# Side-chain replacements in a nanobody designed against a Bradyrhizobium cupin

The target is a cupin type-2 domain-containing protein from Bradyrhizobium.

Target sequence: MKWCLGVLIAGVLISAASAQDSPFRKELKRADLSGTNMEVITSINEIKPGDSSALHVHHGEESFYVVSGGTIELPDGKQVPFPTGTTGINRRDVPHGAFKVVGDKPIVYLSTHIVDKGVPLYDTPK

Starting nanobody, numbered sequentially along the chain: QVQLVESGGGLVQAGGSLRLSCVVSGSVSSLYDIGWYRQAPGKQRELVAAIKFTGYIYYVDSVKGRFTISKDNAKKTVYLQMNSLKPEDTADYFCNLLIIGPPSEEVWGQGTQVTVSS

Predicted starting complex, target first:
């Protein structure tokens, strides 16, 4: 009689490729925040029509400024302007994103993250 | 001019319940987030619960399963139902409206005190 292989595929967890990075973000500068275990990351972000920002968090604050506005589609299907000059701060661990860019041009925004070093910049909400 | 008026705070024993209300006066035609912050003495103000302009509902971990945010668009009112209250929930509770725009603008209510006795 054949032995069943006791091959325990000892749970090599497939590490979920979390949203640790965004395909839309291009890093411009990075530096340590003096006197802390945090870092400052400045990036330019471009989301083209048909692409979506996923719901995500950062482990620190994100300041952003919309350089070139456009139109977004919300999860309920509503389409609304997201104009040039829109500004905000996404707080540490507070989820944001979850919109689709629609219309005829990309949305471009500048972002600066002030976040903990040694962890992924993008994480999924718990 | 948009204004927020909170009500429903008070003194309650641990394990009790309160419902906070925030009445929005004026018109908001832009996208907005709306929610509740709290500030305990000597602490920074923290976001407790929010309804984001995307429809996403956020709760801070310490209140999940105990607090429920909701809104009634006809009454232009946002509620925070607070169940199973604990002494550590003692704080001034503030309604906040974040109007999305260039620039984004915040409107704050005056606050309503919640005191939870042991």
């Amino acid at each position: 009689m054949k032995w069943c292989l006791g091959v325990l595929i000892a749970g090599v967890l497939i590490s979920a490729a979390s949203a640790q990075d965004s395909p839309f973000r291009k890093e411009l500068k990075r530096a340590d925040l003096s006197g802390t275990n945090m870092e400052v990351i400045t990036s330019i972000n471009e989301i083209k029509p048909g692409d979506s920002s996923a719901l995500h968090v950062h482990h620190g604050e994100e300041s952003f400024y919309v350089v070139s506005g456009g139109t977004i589609e919300l999860p309920d299907g509503k389409q609304v302007p997201f104009p040039t000059g829109t500004t905000g701060i996404n707080r540490r661990d507070v989820p944001h994103g979850a919109f689709k860019v629609v219309g005829d041009k990309p949305i471009v925004y500048l972002s600066t993250h002030i976040v903990d070093k040694g962890v992924p910049l993008y994480d999924t909400p718990k | 001019q948009v204004q927020l008026v909170e009500s429903g705070g008070g003194l309650v024993q641990a394990g009790g319940s309160l419902r906070l209300s925030c009445v929005v006066s004026g018109s908001v035609s832009s996208l907005y987030d709306i929610g509740w912050y709290r500030q305990a003495p000597g602490k920074q103000r923290e976001l407790v619960a929010a309804i984001k302009f995307t429809g996403y509902i956020y709760y801070v971990d310490s209140v999940k399963g105990r607090f429920t945010i909701s809104k009634d668009n006809a009454k232009k009112t946002v509620y925070l139902q607070m169940n199973s209250l604990k002494p550590e929930d003692t704080a001034d509770y503030f309604c906040n409206l974040l109007i999305i725009g260039p620039p984004s603008e915040e409107v704050w209510g005056q606050g309503t005190q919640v005191t939870v006795s042991s």

All structures and binding effects here are computed rather than measured, and the predictions may be mistaken.

## CDR2 and the target surface around Leu74 and Pro95

Round 1 introduces F53W, and predicted affinity decreases relative to the starting design, which remains the reference. In CDR2 of the binder, Phe53 rests against target Leu74. The larger tryptophan also reaches target Ile72 and Phe82, but neighbouring binder Thr54 loses its contact with target Pro75. The indole may gain its extra hydrophobic contact at the expense of the loop's fit.

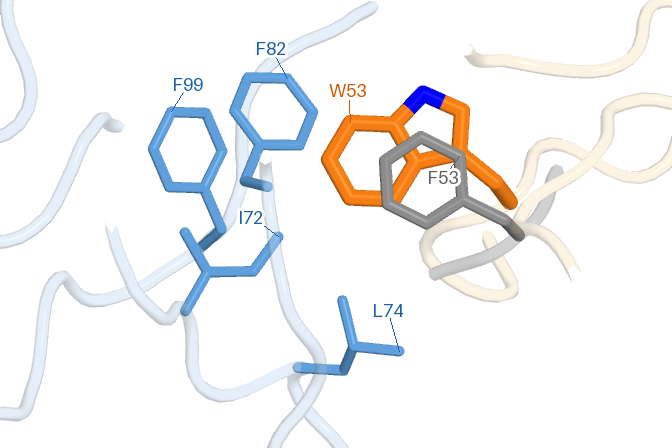
F53W near target Ile72, Leu74, Phe82 and Phe99, with the old side chain gray, the new one orange and target residues blue. In every panel, a dashed line is a polar contact in that particular model; the discussion ignores those that don't recur across predictions.

In round 2, K52T increases predicted affinity and becomes the reference. Both lysine and threonine at this CDR2 position only graze target Val94 and Pro95, and the contacts change elsewhere. Binder Tyr56 gains target Ala98, binder Tyr58 gains target Asp93, and Gly101 in CDR3 forms a backbone-to-backbone hydrogen bond with target Thr87. Framework Leu47 loses target Val94. Exchanging a long, charged side chain for a short, neutral one plausibly lets the surrounding loops settle against the target.

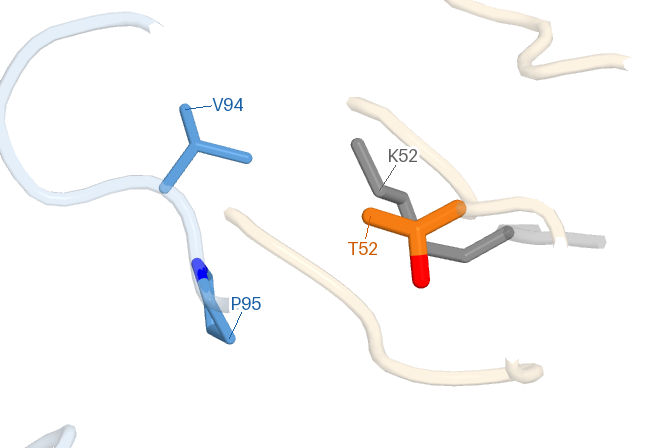
K52T beside target Val94 and Pro95.

Round 3 tests Y58W, which decreases predicted affinity. Binder Tyr58 lies along the target loop formed by Asp93, Val94 and Pro95. Tryptophan keeps the latter two but loses Asp93, and binder Tyr56 separates from target Ala98. The wider ring, which lacks tyrosine's hydroxyl, appears to match this loop less well.

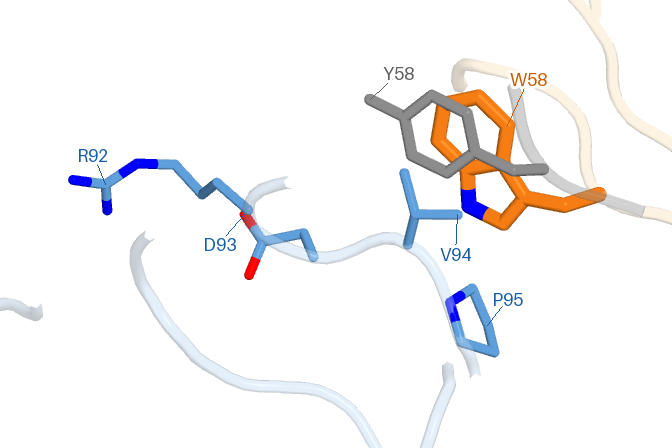
Y58W with target Arg92, Asp93, Val94 and Pro95.

## CDR3 at target Thr87

With S104T in round 4, predicted affinity is essentially unchanged, and the reference keeps its serine. Either residue at this CDR3 position hydrogen-bonds to target Thr87 through its own backbone and also bonds to the backbone of Thr87. Threonine preserves the hydroxyl, and its added methyl group brings no evident benefit.

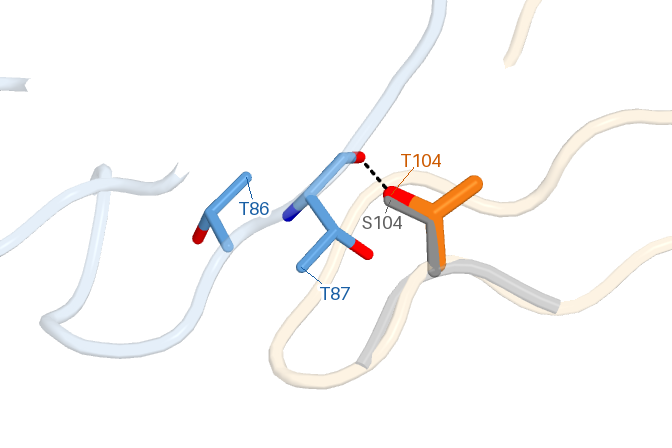
S104T next to target Thr86 and Thr87.

## CDR2 at target Leu55 and Ala98

Round 5 brings Y56I and a decrease in predicted affinity. Binder Tyr56 contacts target Leu55 and Ala98, whereas isoleucine touches Leu55, Pro95 and His96. Binder Tyr58 also loses target Asp93. Although isoleucine is hydrophobic, its branched shape may shift how CDR2 sits on this patch.

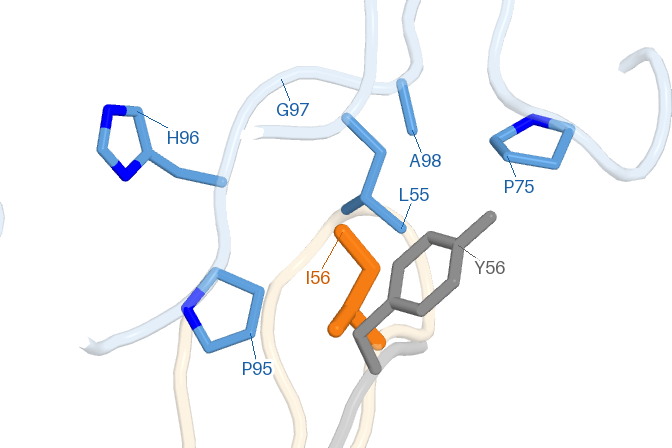
Y56I with target Leu55, Pro75, Pro95, His96, Gly97 and Ala98.

Predicted affinity also decreases with Y56K in round 6. Lysine retains target Leu55 but not Ala98. It brings a positive charge to a largely nonpolar site without gaining a salt bridge, which probably makes its removal from water costly.

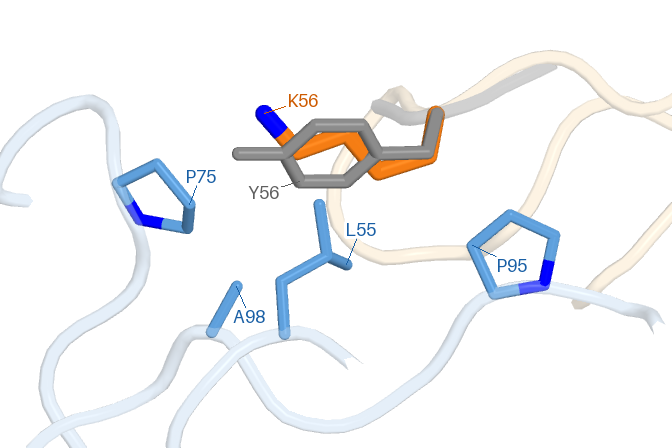
Y56K near target Leu55, Pro75, Pro95 and Ala98.

## CDR3 at target Gly85

The replacement in round 7 is P102L, and predicted affinity decreases. Pro102 of the binder's CDR3 sits against target Pro83 and Gly85, while leucine contacts Gly85 and Thr86. Elsewhere, Leu31 in CDR1 gains target Phe82, the binder Gly101 backbone gains a hydrogen bond to target Thr87, and binder Glu106 forms a salt bridge with target Arg91. These gains do not explain the decrease, and Pro102 is kept.

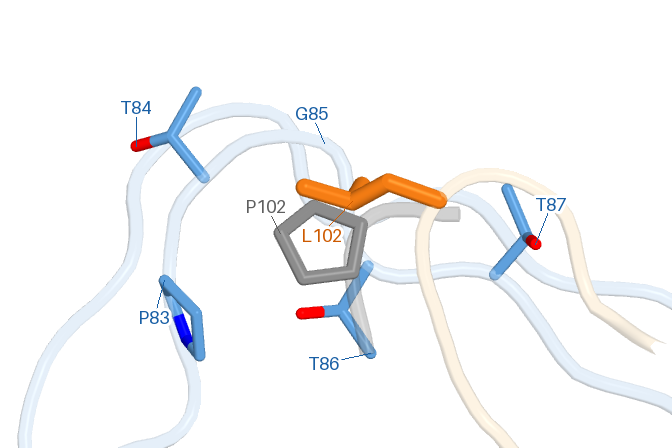
P102L alongside target Pro83, Thr84, Gly85, Thr86 and Thr87.

## CDR2 along the target's Asp93–Ala98 segment

In round 8, Y58D decreases predicted affinity sharply. The variant cannot be placed reliably on the target, so its contacts are unknown. Aspartate removes the ring that covers target Val94 and Pro95 and would put a negative charge near target Asp93. Either change could contribute.

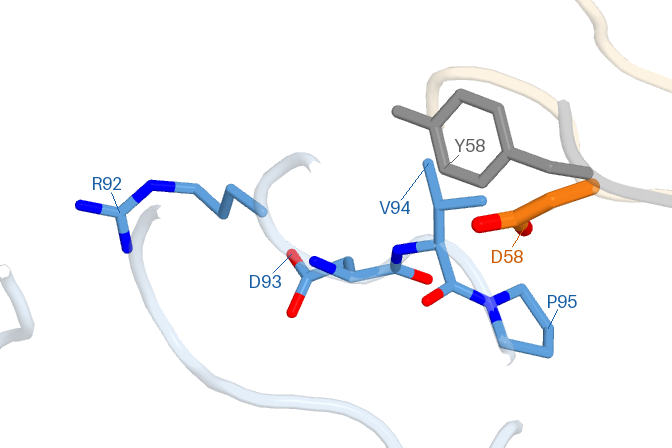
Y58D laid onto the earlier design's pose, with target Arg92, Asp93, Val94 and Pro95.

Round 9 examines Y56R, for which predicted affinity decreases substantially. Like lysine, arginine keeps target Leu55 and loses Ala98. A salt bridge appears between binder Glu106 and target Arg91 but evidently does not compensate. Together, the two basic replacements suggest that this site tolerates positive charge poorly.

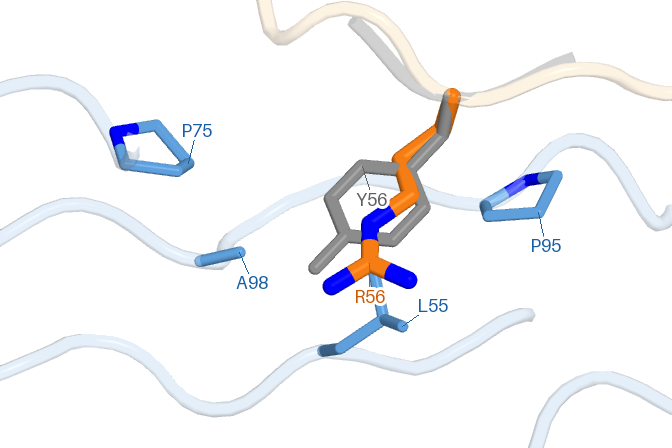
Y56R with target Leu55, Pro75, Pro95 and Ala98.

Y56S, in round 10, leaves predicted affinity about level, and the reference retains Tyr56. Serine gives up the tyrosine's packing and merely brushes target Leu55 and Pro95. The ring therefore seems dispensable. The earlier decreases at this position more likely reflect the charge or shape introduced than the loss of tyrosine itself.

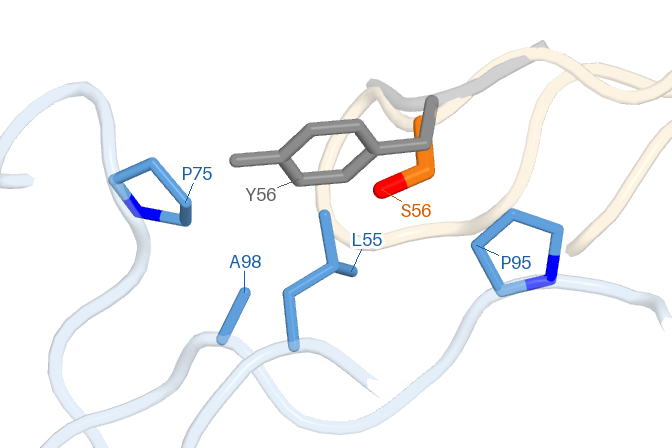
Y56S near target Leu55, Pro75, Pro95 and Ala98.

Round 11 makes the replacement T54V, and predicted affinity decreases. Valine, similar in shape to threonine but without a hydroxyl, keeps target Pro75 and adds Ala98, which binder Tyr56 loses. Binder Leu31 gains target Phe82, binder Ser104 leans against target Thr87, and the Glu106–Arg91 salt bridge forms again. However, the backbones of binder Gly101 and Ser104 each lose a hydrogen bond to Thr87. A small change in CDR2 thus appears to disturb CDR3, at a cost that the new contacts do not repay.

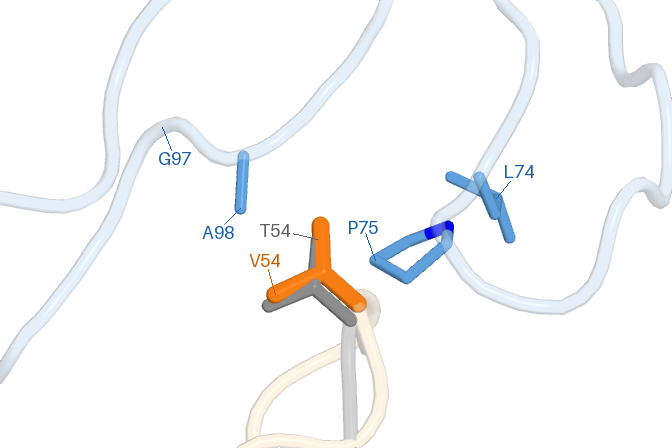
T54V with target Leu74, Pro75, Gly97 and Ala98.

## CDR3 along the target's Gly85–Thr87 strand

In round 12, P102T increases predicted affinity and joins K52T in the reference. The binder residue exchanges its contacts with target Pro83 and Gly85 for contacts with Gly85 and Thr86. Leucine reaches the same pair, so these contacts alone cannot account for the increase. Threonine is smaller, polar and well suited to an extended backbone, and it may lie more comfortably beside this strand.

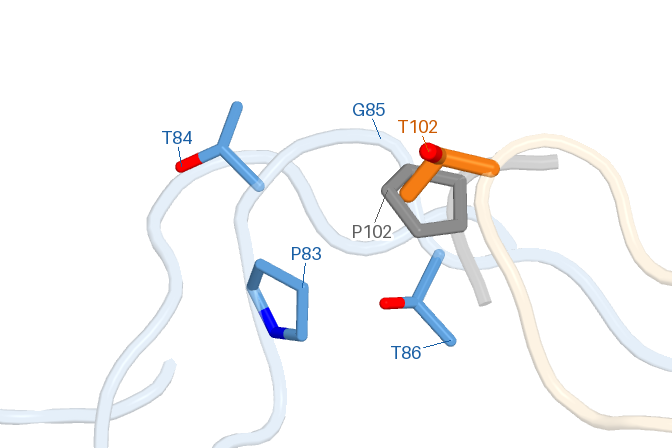
P102T beside target Pro83, Thr84, Gly85 and Thr86.

Predicted affinity decreases when round 13 introduces I100L. Ile100 in CDR3 only skims target Phe82, Thr86 and Thr87, and leucine skims just the two threonines. Binder Thr102 loses target Thr86, and binder Ser104 loses its hydrogen bond to the Thr87 backbone. The β-branched isoleucine may serve mainly to hold its neighbours in position.

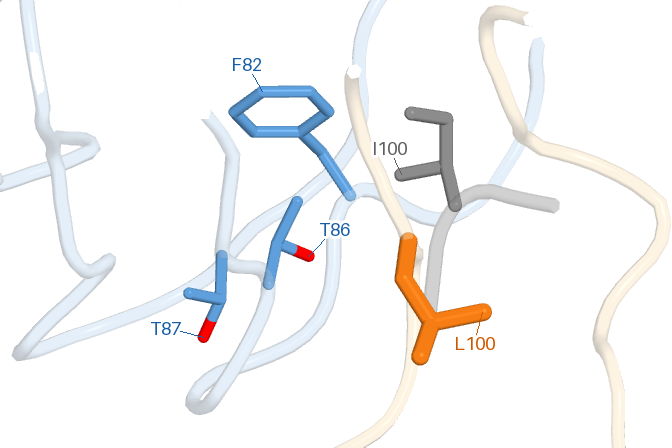
I100L near target Phe82, Thr86 and Thr87.

Round 14 tests I100F, giving a large decrease in predicted affinity. Phenylalanine likewise makes only marginal contact with target Thr86 and Thr87, and none with Phe82. Binder Thr102 again loses Thr86, and binder Tyr56 loses target Ala98. The bulky ring appears to unsettle both CDR3 and CDR2, consistent with a shaping role for isoleucine.

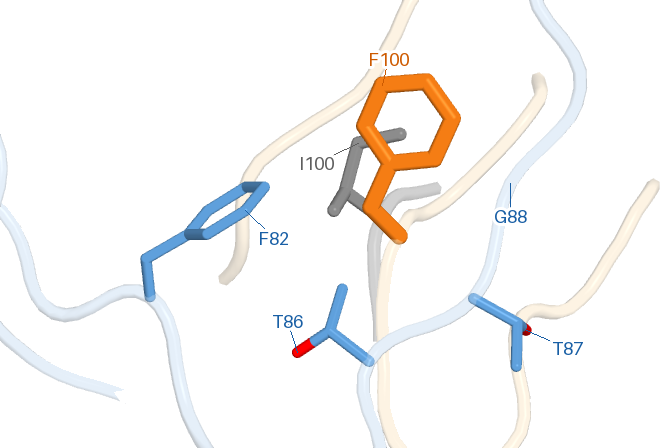
I100F with target Phe82, Thr86, Thr87 and Gly88.

## CDR2 position 56

Round 15 applies Y56R to the K52T+P102T reference, and predicted affinity decreases steeply. As in round 9, arginine holds target Leu55 but loses Ala98. The penalty appears with either proline or threonine at binder position 102, which points to a local mismatch. Tyr56 stays.

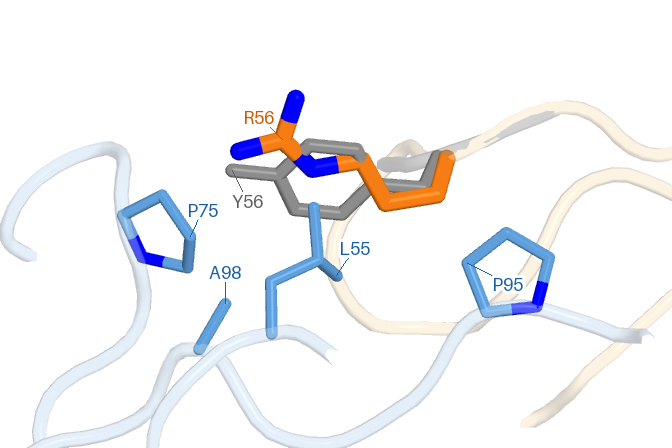
Y56R among target Leu55, Pro75, Pro95 and Ala98.

## The resulting design and the target's preferences

The best design overall is K52T+P102T, with higher predicted affinity than the starting nanobody and a confidently modelled interface.

Final sequence: QVQLVESGGGLVQAGGSLRLSCVVSGSVSSLYDIGWYRQAPGKQRELVAAITFTGYIYYVDSVKGRFTISKDNAKKTVYLQMNSLKPEDTADYFCNLLIIGTPSEEVWGQGTQVTVSS

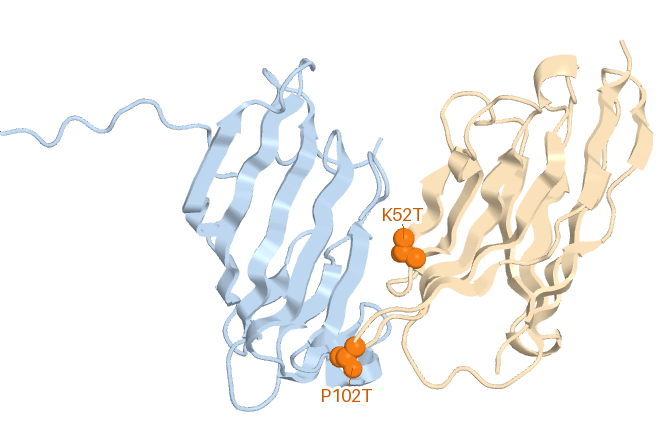
The whole final complex, with the target pale blue, the binder pale orange and the side chains that differ from the start as orange spheres.

The predictions favor a binder that combines mostly nonpolar packing with hydrogen bonds to the target strand at Thr87. Binder Leu31 covers target Val80 and Phe82, Phe53 meets Leu74, and Thr54 meets Pro75. Binder Tyr58 spans target Asp93 to Pro95 and is preferred to both tryptophan and aspartate. Position 52 favors threonine over lysine, while position 56, facing target Leu55 and Ala98, accepts tyrosine or serine.

In CDR3, the predictions favor isoleucine at 100, threonine at 102, and serine or threonine at 104, with Gly101 and residue 104 hydrogen-bonded to target Thr87. They disfavor larger rings at binder positions 53 and 58, acid at 58, positive charge or isoleucine at 56, valine at 54, leucine at 100 or 102, and especially phenylalanine at 100. Extra contacts, even a salt bridge to target Arg91, do not by themselves increase predicted affinity, and preserving the fit of CDR2 and CDR3 appears to matter more.